# Side-chain replacements in a minibinder against a putative pterin-4-alpha-carbinolamine dehydratase

The starting design is an 85-residue minibinder that lies with one helix and one strand against a putative pterin-4-alpha-carbinolamine dehydratase from Corynebacterium tapiri.

Target sequence: MPPRLRGMTAEDLGAFEEVDGLLVADFETTDFNQGVKFVVAIGEAADKADHHPDVLLAYNSVTVTLKSHDVDAITSRDHRMARTITELHSAL

Starting design: MSARERRALERALEEAVREVRQRFAGADPSQVEAVVELLELLAERLAEGRPSFQVRAVLVHPDGRRSRVHILLRADGDGPEIEVR

The predicted pose of the binder on its target:
């Protein structure tokens, strides 16, 4: 569930933006190896949440796309995953 | 997974690694080896019964040309598959 604790608009997407029913983020990385580490961390978080994004790895960025398979809509799982991935990137 | 399925996955992984190294021999070697490590990681996840995880990678050659690798691991149907494009 997305937290609506103090938020009037309690959507906390971190680095993600909503585009055509998808959440998309383009994360900057220093090199390809940092990108691989980030992708690995994303995979571990995705396993825990049982929600796996699409990932594009480039030499200086990782682009992540989230969508819900079952309802073709953004859900609370997407919001939680977006925040988790944003935090994983900042911890690189 | 069964012993037969694990053997098939190992064979598919070896073929995918060979294909990546062959197709992208001109790319930055550190990027190629990083993709190989990623392939090995994703294959091990599949062998452990973890969900599919699709990753695309873009490798850069010394001349600036870019190559795209689409890593697609499938565990449904006839067993595990690894696809490199």
């Amino acid at each position: 569930m997305p937290p609506r604790l103090r938020g009037m608009t309690a959507e906390d997407l971190g680095a993600f933006e909503e585009v055509d029913g998808l959440l998309v983020a383009d994360f900057e990385t220093t090199d390809f190896n940092q990108g691989v580490k980030f992708v690995v961390a994303i995979g571990e978080a995705a396993d825990k949440a049982d929600h796996h994004p699409d990932v594009l790895l480039a030499y200086n960025s990782v682009t992540v796309t989230l969508k819900s398979h079952d309802v073709d809509a953004i859900t609370s799982r997407d919001h939680r995953m977006a925040r988790t991935i944003t935090e994983l990137h900042s911890a690189l | 997974m069964s012993a037969r399925e694990r053997r098939a996955l190992e064979r598919a992984l070896e073929e995918a690694v060979r294909e990546v190294r062959q197709r992208f021999a001109g790319a930055d070697p550190s990027q190629v080896e990083a993709v190989v490590e990623l392939l090995e990681l994703l294959a091990e996840r599949l062998a452990e019964g973890r969900p599919s995880f699709q990753v695309r990678a873009v490798l850069v050659h010394p001349d600036g040309r870019r190559s795209r690798v689409h890593i697609l691991l499938r565990a449904d149907g006839d067993g595990p598959e690894i696809e490199v494009r």

The binder's second helix covers target Phe32 and Val40, while its Arg45 and Arg50 form salt bridges in the acidic patch of target Glu44 and Asp47. Its first strand pairs with the target backbone at Val55 and Leu57. All structures are predictions, and every statement about binding rests on scoring those models, not on measurement.

## Trial 1: p.Phe53Tyr/p.Arg56Asn

These two first-strand replacements give a poorer predicted binder than the start. Binder Phe53 originally rests against target Val39, Gly43, His52 and Val55, and Arg56 supplies backbone pairing. The variant has no reliable pose. A hydroxyl may suit this largely nonpolar site badly, but the two effects cannot be separated.

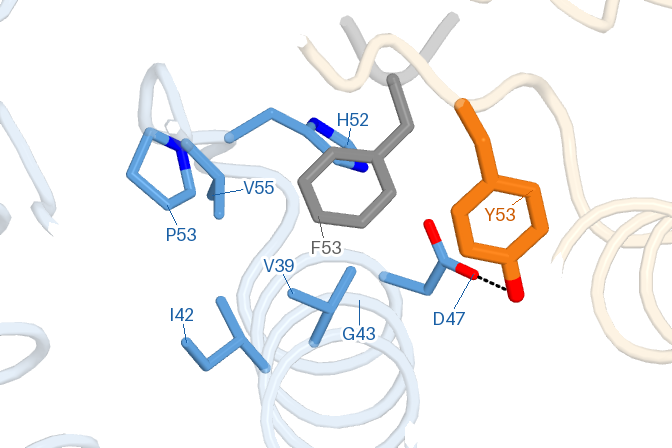
The p.Phe53Tyr site among target Val39, Gly43, His52 and Val55, with the old side chain gray, the new one orange and target residues blue. Each close-up shows one of several predicted models, with close polar atoms joined by dashes; the discussion ignores those that don't recur across predictions.

## Trial 2: p.Arg45Leu/p.Arg56Ala/p.Val58Ile

The modelled interface improves, and this variant becomes the running best. On the binder helix, Leu45 trades a salt bridge with target Asp47 for packing on Gly43 and Glu44. On the strand, Ala56 keeps the backbone pairing and Ile58 additionally reaches target Leu56. Elsewhere, binder Leu38 and Val55 gain packing and Gln54 bonds to target Asp54, while Arg50 loses its bridge to Glu44. Broader nonpolar contact plausibly outweighs the lost charge pairs.

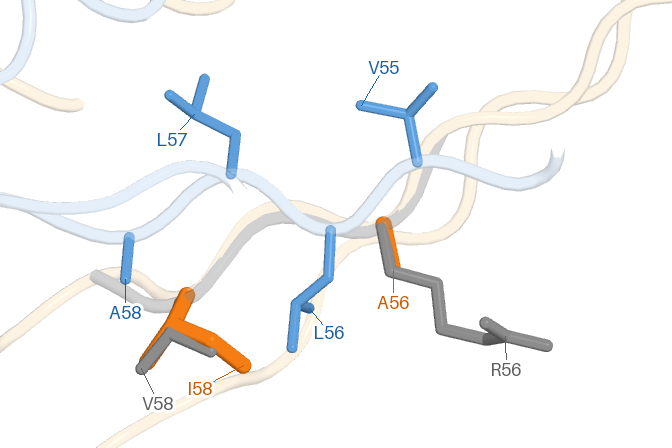
Replacements p.Val58Ile and p.Arg56Ala beside target Val55, Leu56, Leu57 and Ala58.

## Trial 3: p.Ala34Val/p.Leu59Ile

This pair is predicted to weaken binding greatly. Binder Ala34, on the helix, and Leu59, on the strand, both touch target Phe32 in the running best, whereas the variant cannot be placed with confidence. Branching close to the backbone may crowd the ring from either side.

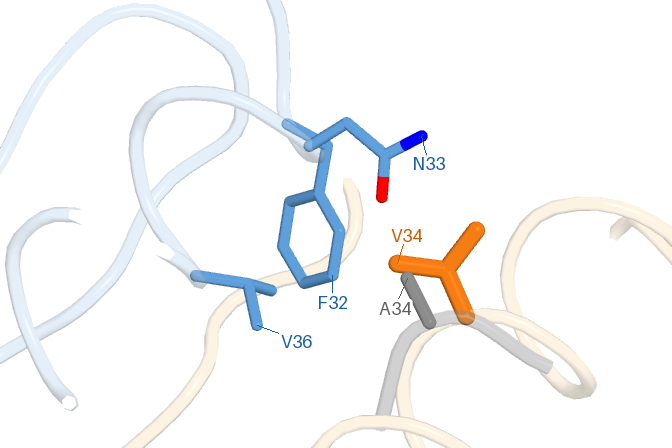
The p.Ala34Val site near target Phe32, Asn33 and Val36.

## Trial 4: p.Leu45Phe/p.Val55Ile/p.Ala56Gly

By the score, this combination is far inferior. It enlarges binder Leu45, over target Gly43 and Glu44, and binder Val55, against target Val39 and Val55, while making the paired strand more flexible. No dependable pose results, and this trial alone cannot assign the cause.

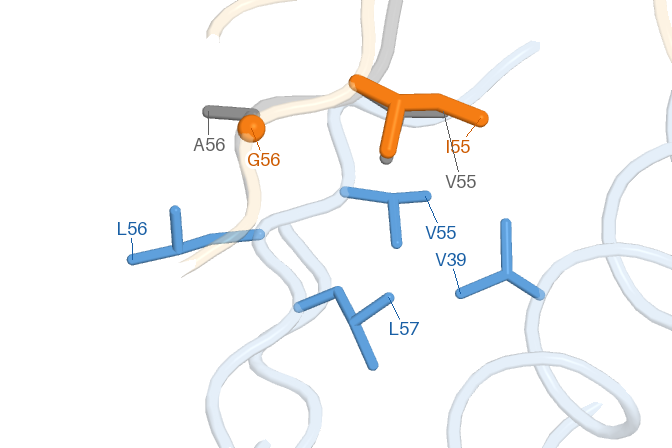
Replacements p.Ala56Gly and p.Val55Ile with target Val39, Val55, Leu56 and Leu57.

## Trial 5: p.Ala57Glu

The modelled interface deteriorates sharply with this single strand replacement. Binder Ala57 sits against target Leu57; with glutamate, the binder's placement becomes uncertain. A longer, charged side chain probably finds neither room nor a polar partner there.

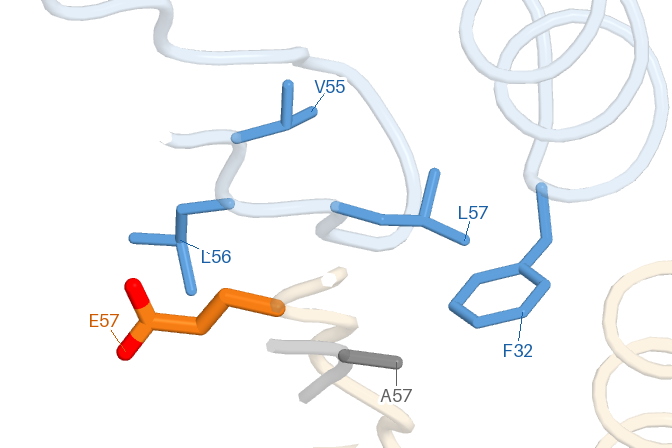
The p.Ala57Glu variant laid onto the earlier pose, near target Phe32 and Leu57.

## Trial 6: p.Leu45Ala

Alanine at this helix position makes a much poorer predicted binder. Leucine lies across target Gly43 and Glu44, but alanine holds no persistent contact. The position appears to need enough length to reach the target helix.

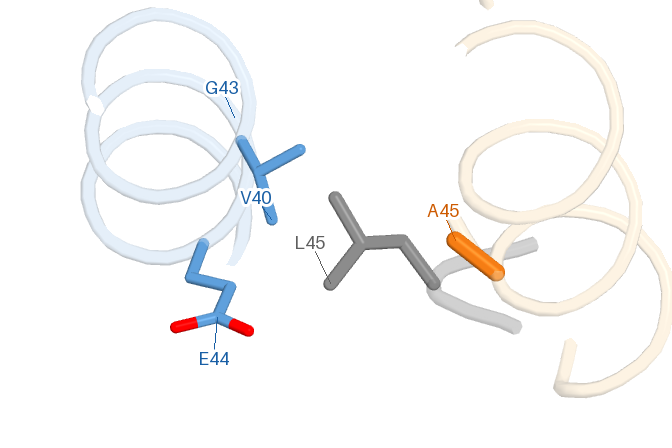
Replacement p.Leu45Ala opposite target Val40, Gly43 and Glu44.

## Trial 7: p.Val55Ile

On its own, this strand replacement is predicted to weaken binding severely. The binder's valine fits against target Val39 and Val55, and one extra carbon leaves no trustworthy pose. The fit is presumably tight, and this replacement could suffice to explain trial 4.

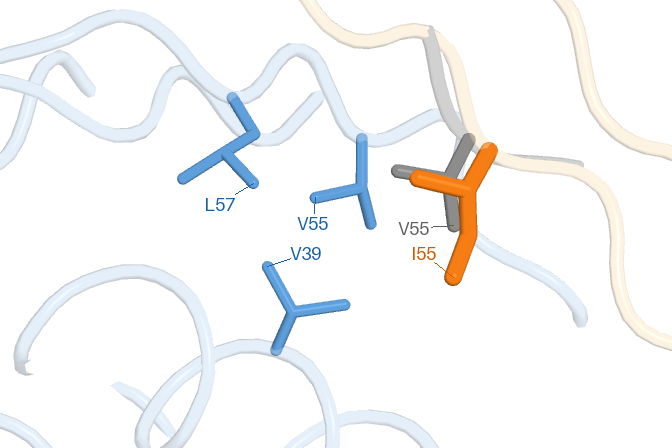
Replacement p.Val55Ile beside target Val39, Val55 and Leu57.

## Trial 8: p.Leu45Met/p.Ala56Gly

Predicted binding is essentially unchanged, and the design from trial 2 remains the running best. Binder Met45 retains target Gly43 and Glu44 and adds Val40. Gly56 preserves the strand pairing, although binder Val55 loses contact with target Val55. Both replacements seem tolerated, unless a gain masks a loss.

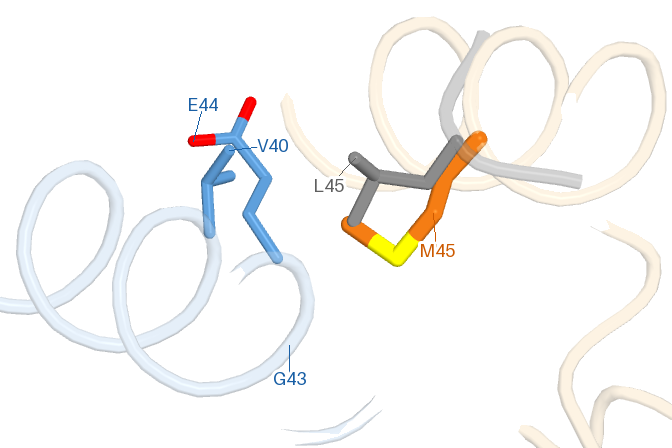
Replacement p.Leu45Met against target Val40, Gly43 and Glu44.

## Trial 9: p.Ala34Gly/p.Phe53Met/p.Ile71Leu

This variant is markedly inferior by the score. Binder Gly34 only grazes target Phe32, and position 71, on the second strand, has no lasting target contact in either form. Met53 keeps just target Gly43 of the ring's partners, and neighbouring Gln54 and Val55 also lose contacts. An underfilled site at 53 is a likely cause.

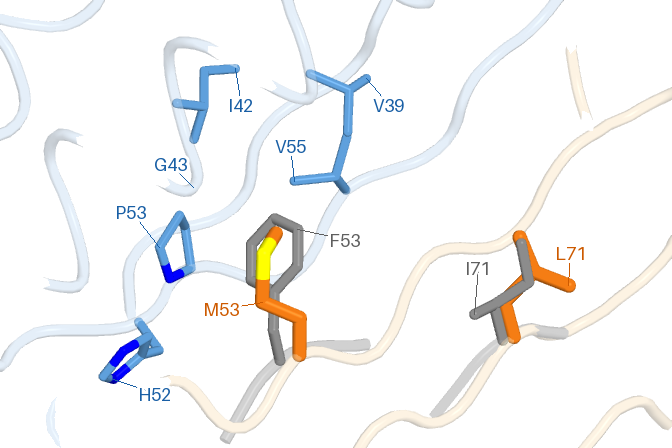
Replacements p.Phe53Met and p.Ile71Leu, shown with target Val39, Gly43, His52 and Val55.

## Trial 10: p.Gln31Phe/p.Ala56Glu/p.Ile58Val

A far poorer predicted binder results. In the running best, helix residue Gln31 touches target Phe32, Ala56 pairs with the target strand, and Ile58 covers target Leu56 and Ala58. The variant's pose is too uncertain to show whether added bulk, added charge or reduced packing matters most.

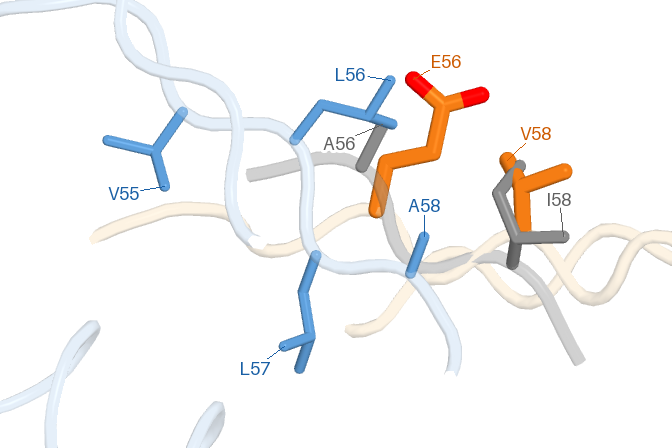
Replacements p.Ile58Val and p.Ala56Glu along target Val55, Leu56, Leu57 and Ala58.

## Trial 11: p.Val20Ile/p.Phe53Met/p.Ile58Val

The modelled interface deteriorates substantially. Binder position 20, in the first helix, makes no stable target contact before or after. Met53 again packs only on target Gly43, and Val58 keeps its backbone bond but leaves target Leu56 and Ala58. New contacts from binder Gln54 and Ala56 apparently cannot offset the thinner packing.

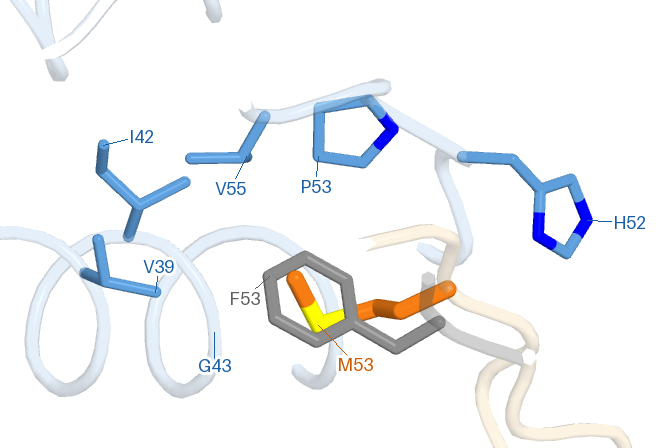
The p.Phe53Met site among target Val39, Ile42, Gly43 and Val55.

## Trial 12: p.Pro51Phe

This loop replacement is predicted to strengthen binding and is carried forward. In the preceding running best, binder Pro51 touches target Asp47; phenylalanine also covers Gly43, which binder Leu45 relinquishes. Glycine leaves the helix surface open, which probably suits a flat ring.

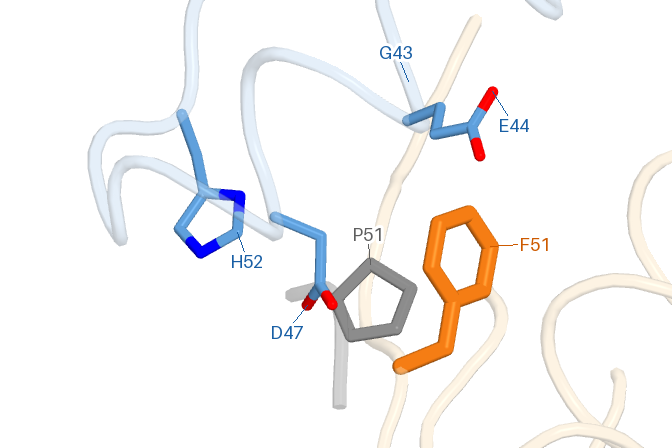
Replacement p.Pro51Phe near target Gly43, Glu44, Asp47 and His52.

## Trial 13: p.Ala34Gly/p.Ala56Gln

The pair is superior by the score and gives a new running best. Binder Gly34 merely brushes target Phe32 and Val36, Gln56 keeps the same backbone bonds, and binder Glu48 now approaches the like-charged target Glu44. These contacts do not explain the gain, though it makes Gly34 a less likely culprit in trial 9.

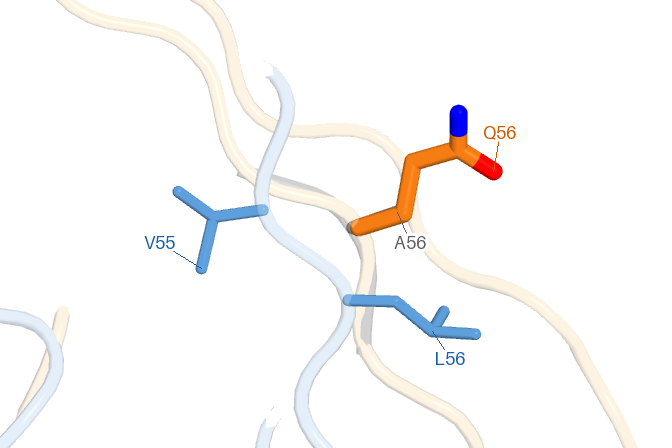
Replacement p.Ala56Gln beside target Val55 and Leu56.

## Trial 14: p.Phe51Asp/p.Ser52Asn/p.Phe53Met

Together, these replacements at the loop and the start of the strand yield a poorer predicted binder. Binder Asp51 bonds to target His52 but brings negative charge next to Asp47. Asn52 loses serine's backbone hydrogen bond to His52, and Met53 again retains only target Gly43. Repulsion and lost aromatic packing may both contribute.

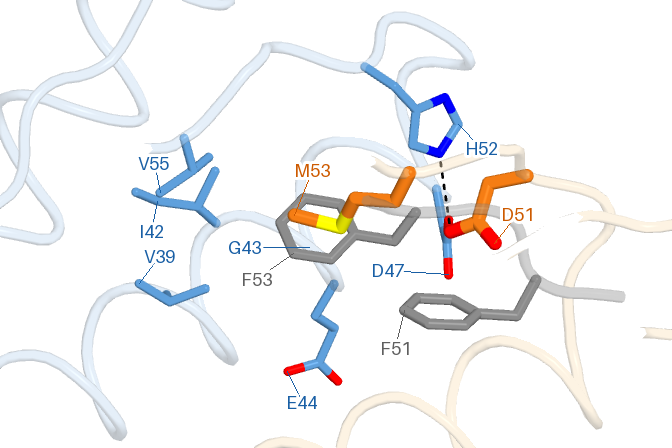
Replacements p.Phe53Met and p.Phe51Asp with target Val39, Gly43, Asp47 and His52.

## Trial 15: p.Leu42Phe/p.Ala57Gly

Binding is predicted to weaken considerably. Binder helix residue Leu42 rests on target Val40, and strand residue Ala57 on target Leu57, but the variant lacks a credible pose. The ring may crowd the helices, or glycine may loosen the strand.

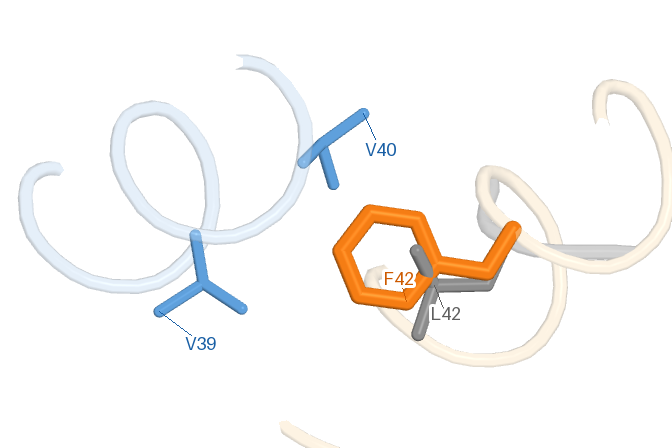
The p.Leu42Phe variant laid onto the earlier pose, beside target Val39 and Val40.

## Trial 16: p.Phe51Trp/p.Val55Ile

The modelled interface deteriorates heavily. Binder Trp51 gains a hydrogen bond to target Asp47 but leaves Gly43. Ile55 keeps target Val39 while losing target Val55, and binder Leu42 comes off target Val40. Since isoleucine alone is damaging in trial 7, tryptophan cannot be judged separately.

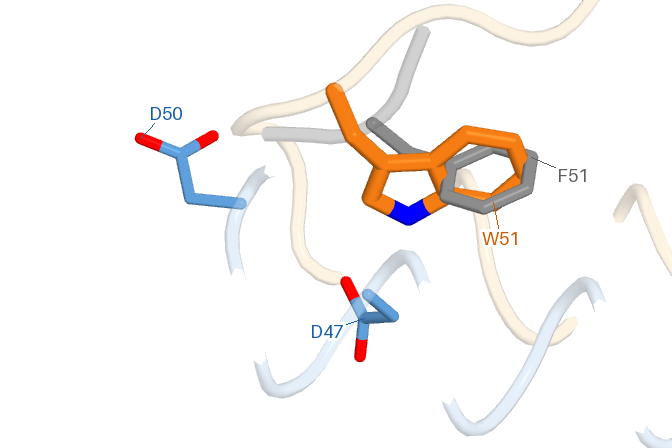
Replacement p.Phe51Trp near target Asp47 and Asp50, with the old binder laid onto the new pose.

## The resulting design and the target's preferences

The overall best comes from trial 13 and differs from the start by p.Ala34Gly/p.Arg45Leu/p.Pro51Phe/p.Arg56Gln/p.Val58Ile. It is a far better predicted binder, with a confidently modelled interface.

Final design: MSARERRALERALEEAVREVRQRFAGADPSQVEGVVELLELLAELLAEGRFSFQVQAILVHPDGRRSRVHILLRADGDGPEIEVR

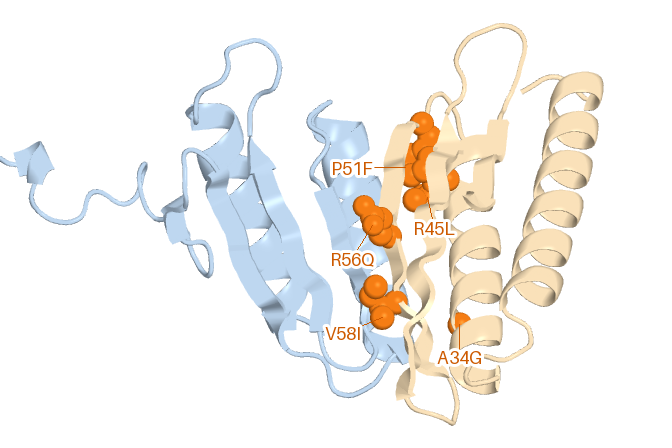
The whole final complex, with the target pale blue, the binder pale orange and side chains that differ from the start as orange spheres.

The predictions favor a strand paired with target Val55 and Leu57, supported by closely fitted nonpolar side chains. On the binder, they favor phenylalanine at 51 and 53 around target Gly43, valine at 55, alanine at 57, and probably isoleucine at 58 over target Leu56. Position 56 bonds through its backbone and accepts several side chains. Position 45 suits leucine or methionine, while binder Leu38, Leu41 and Leu42 cover target Val36, Val39 and Val40. Binder Gln31, Val35 and Leu59 surround target Phe32, with a small residue at 34.

The clearest things to avoid in the binder are isoleucine at 55, glutamate at 57 and alanine at 45. Replacing Phe53, adding branching around target Phe32 and placing an acid beside target Asp47 also look unfavorable, although that evidence comes only from combined replacements.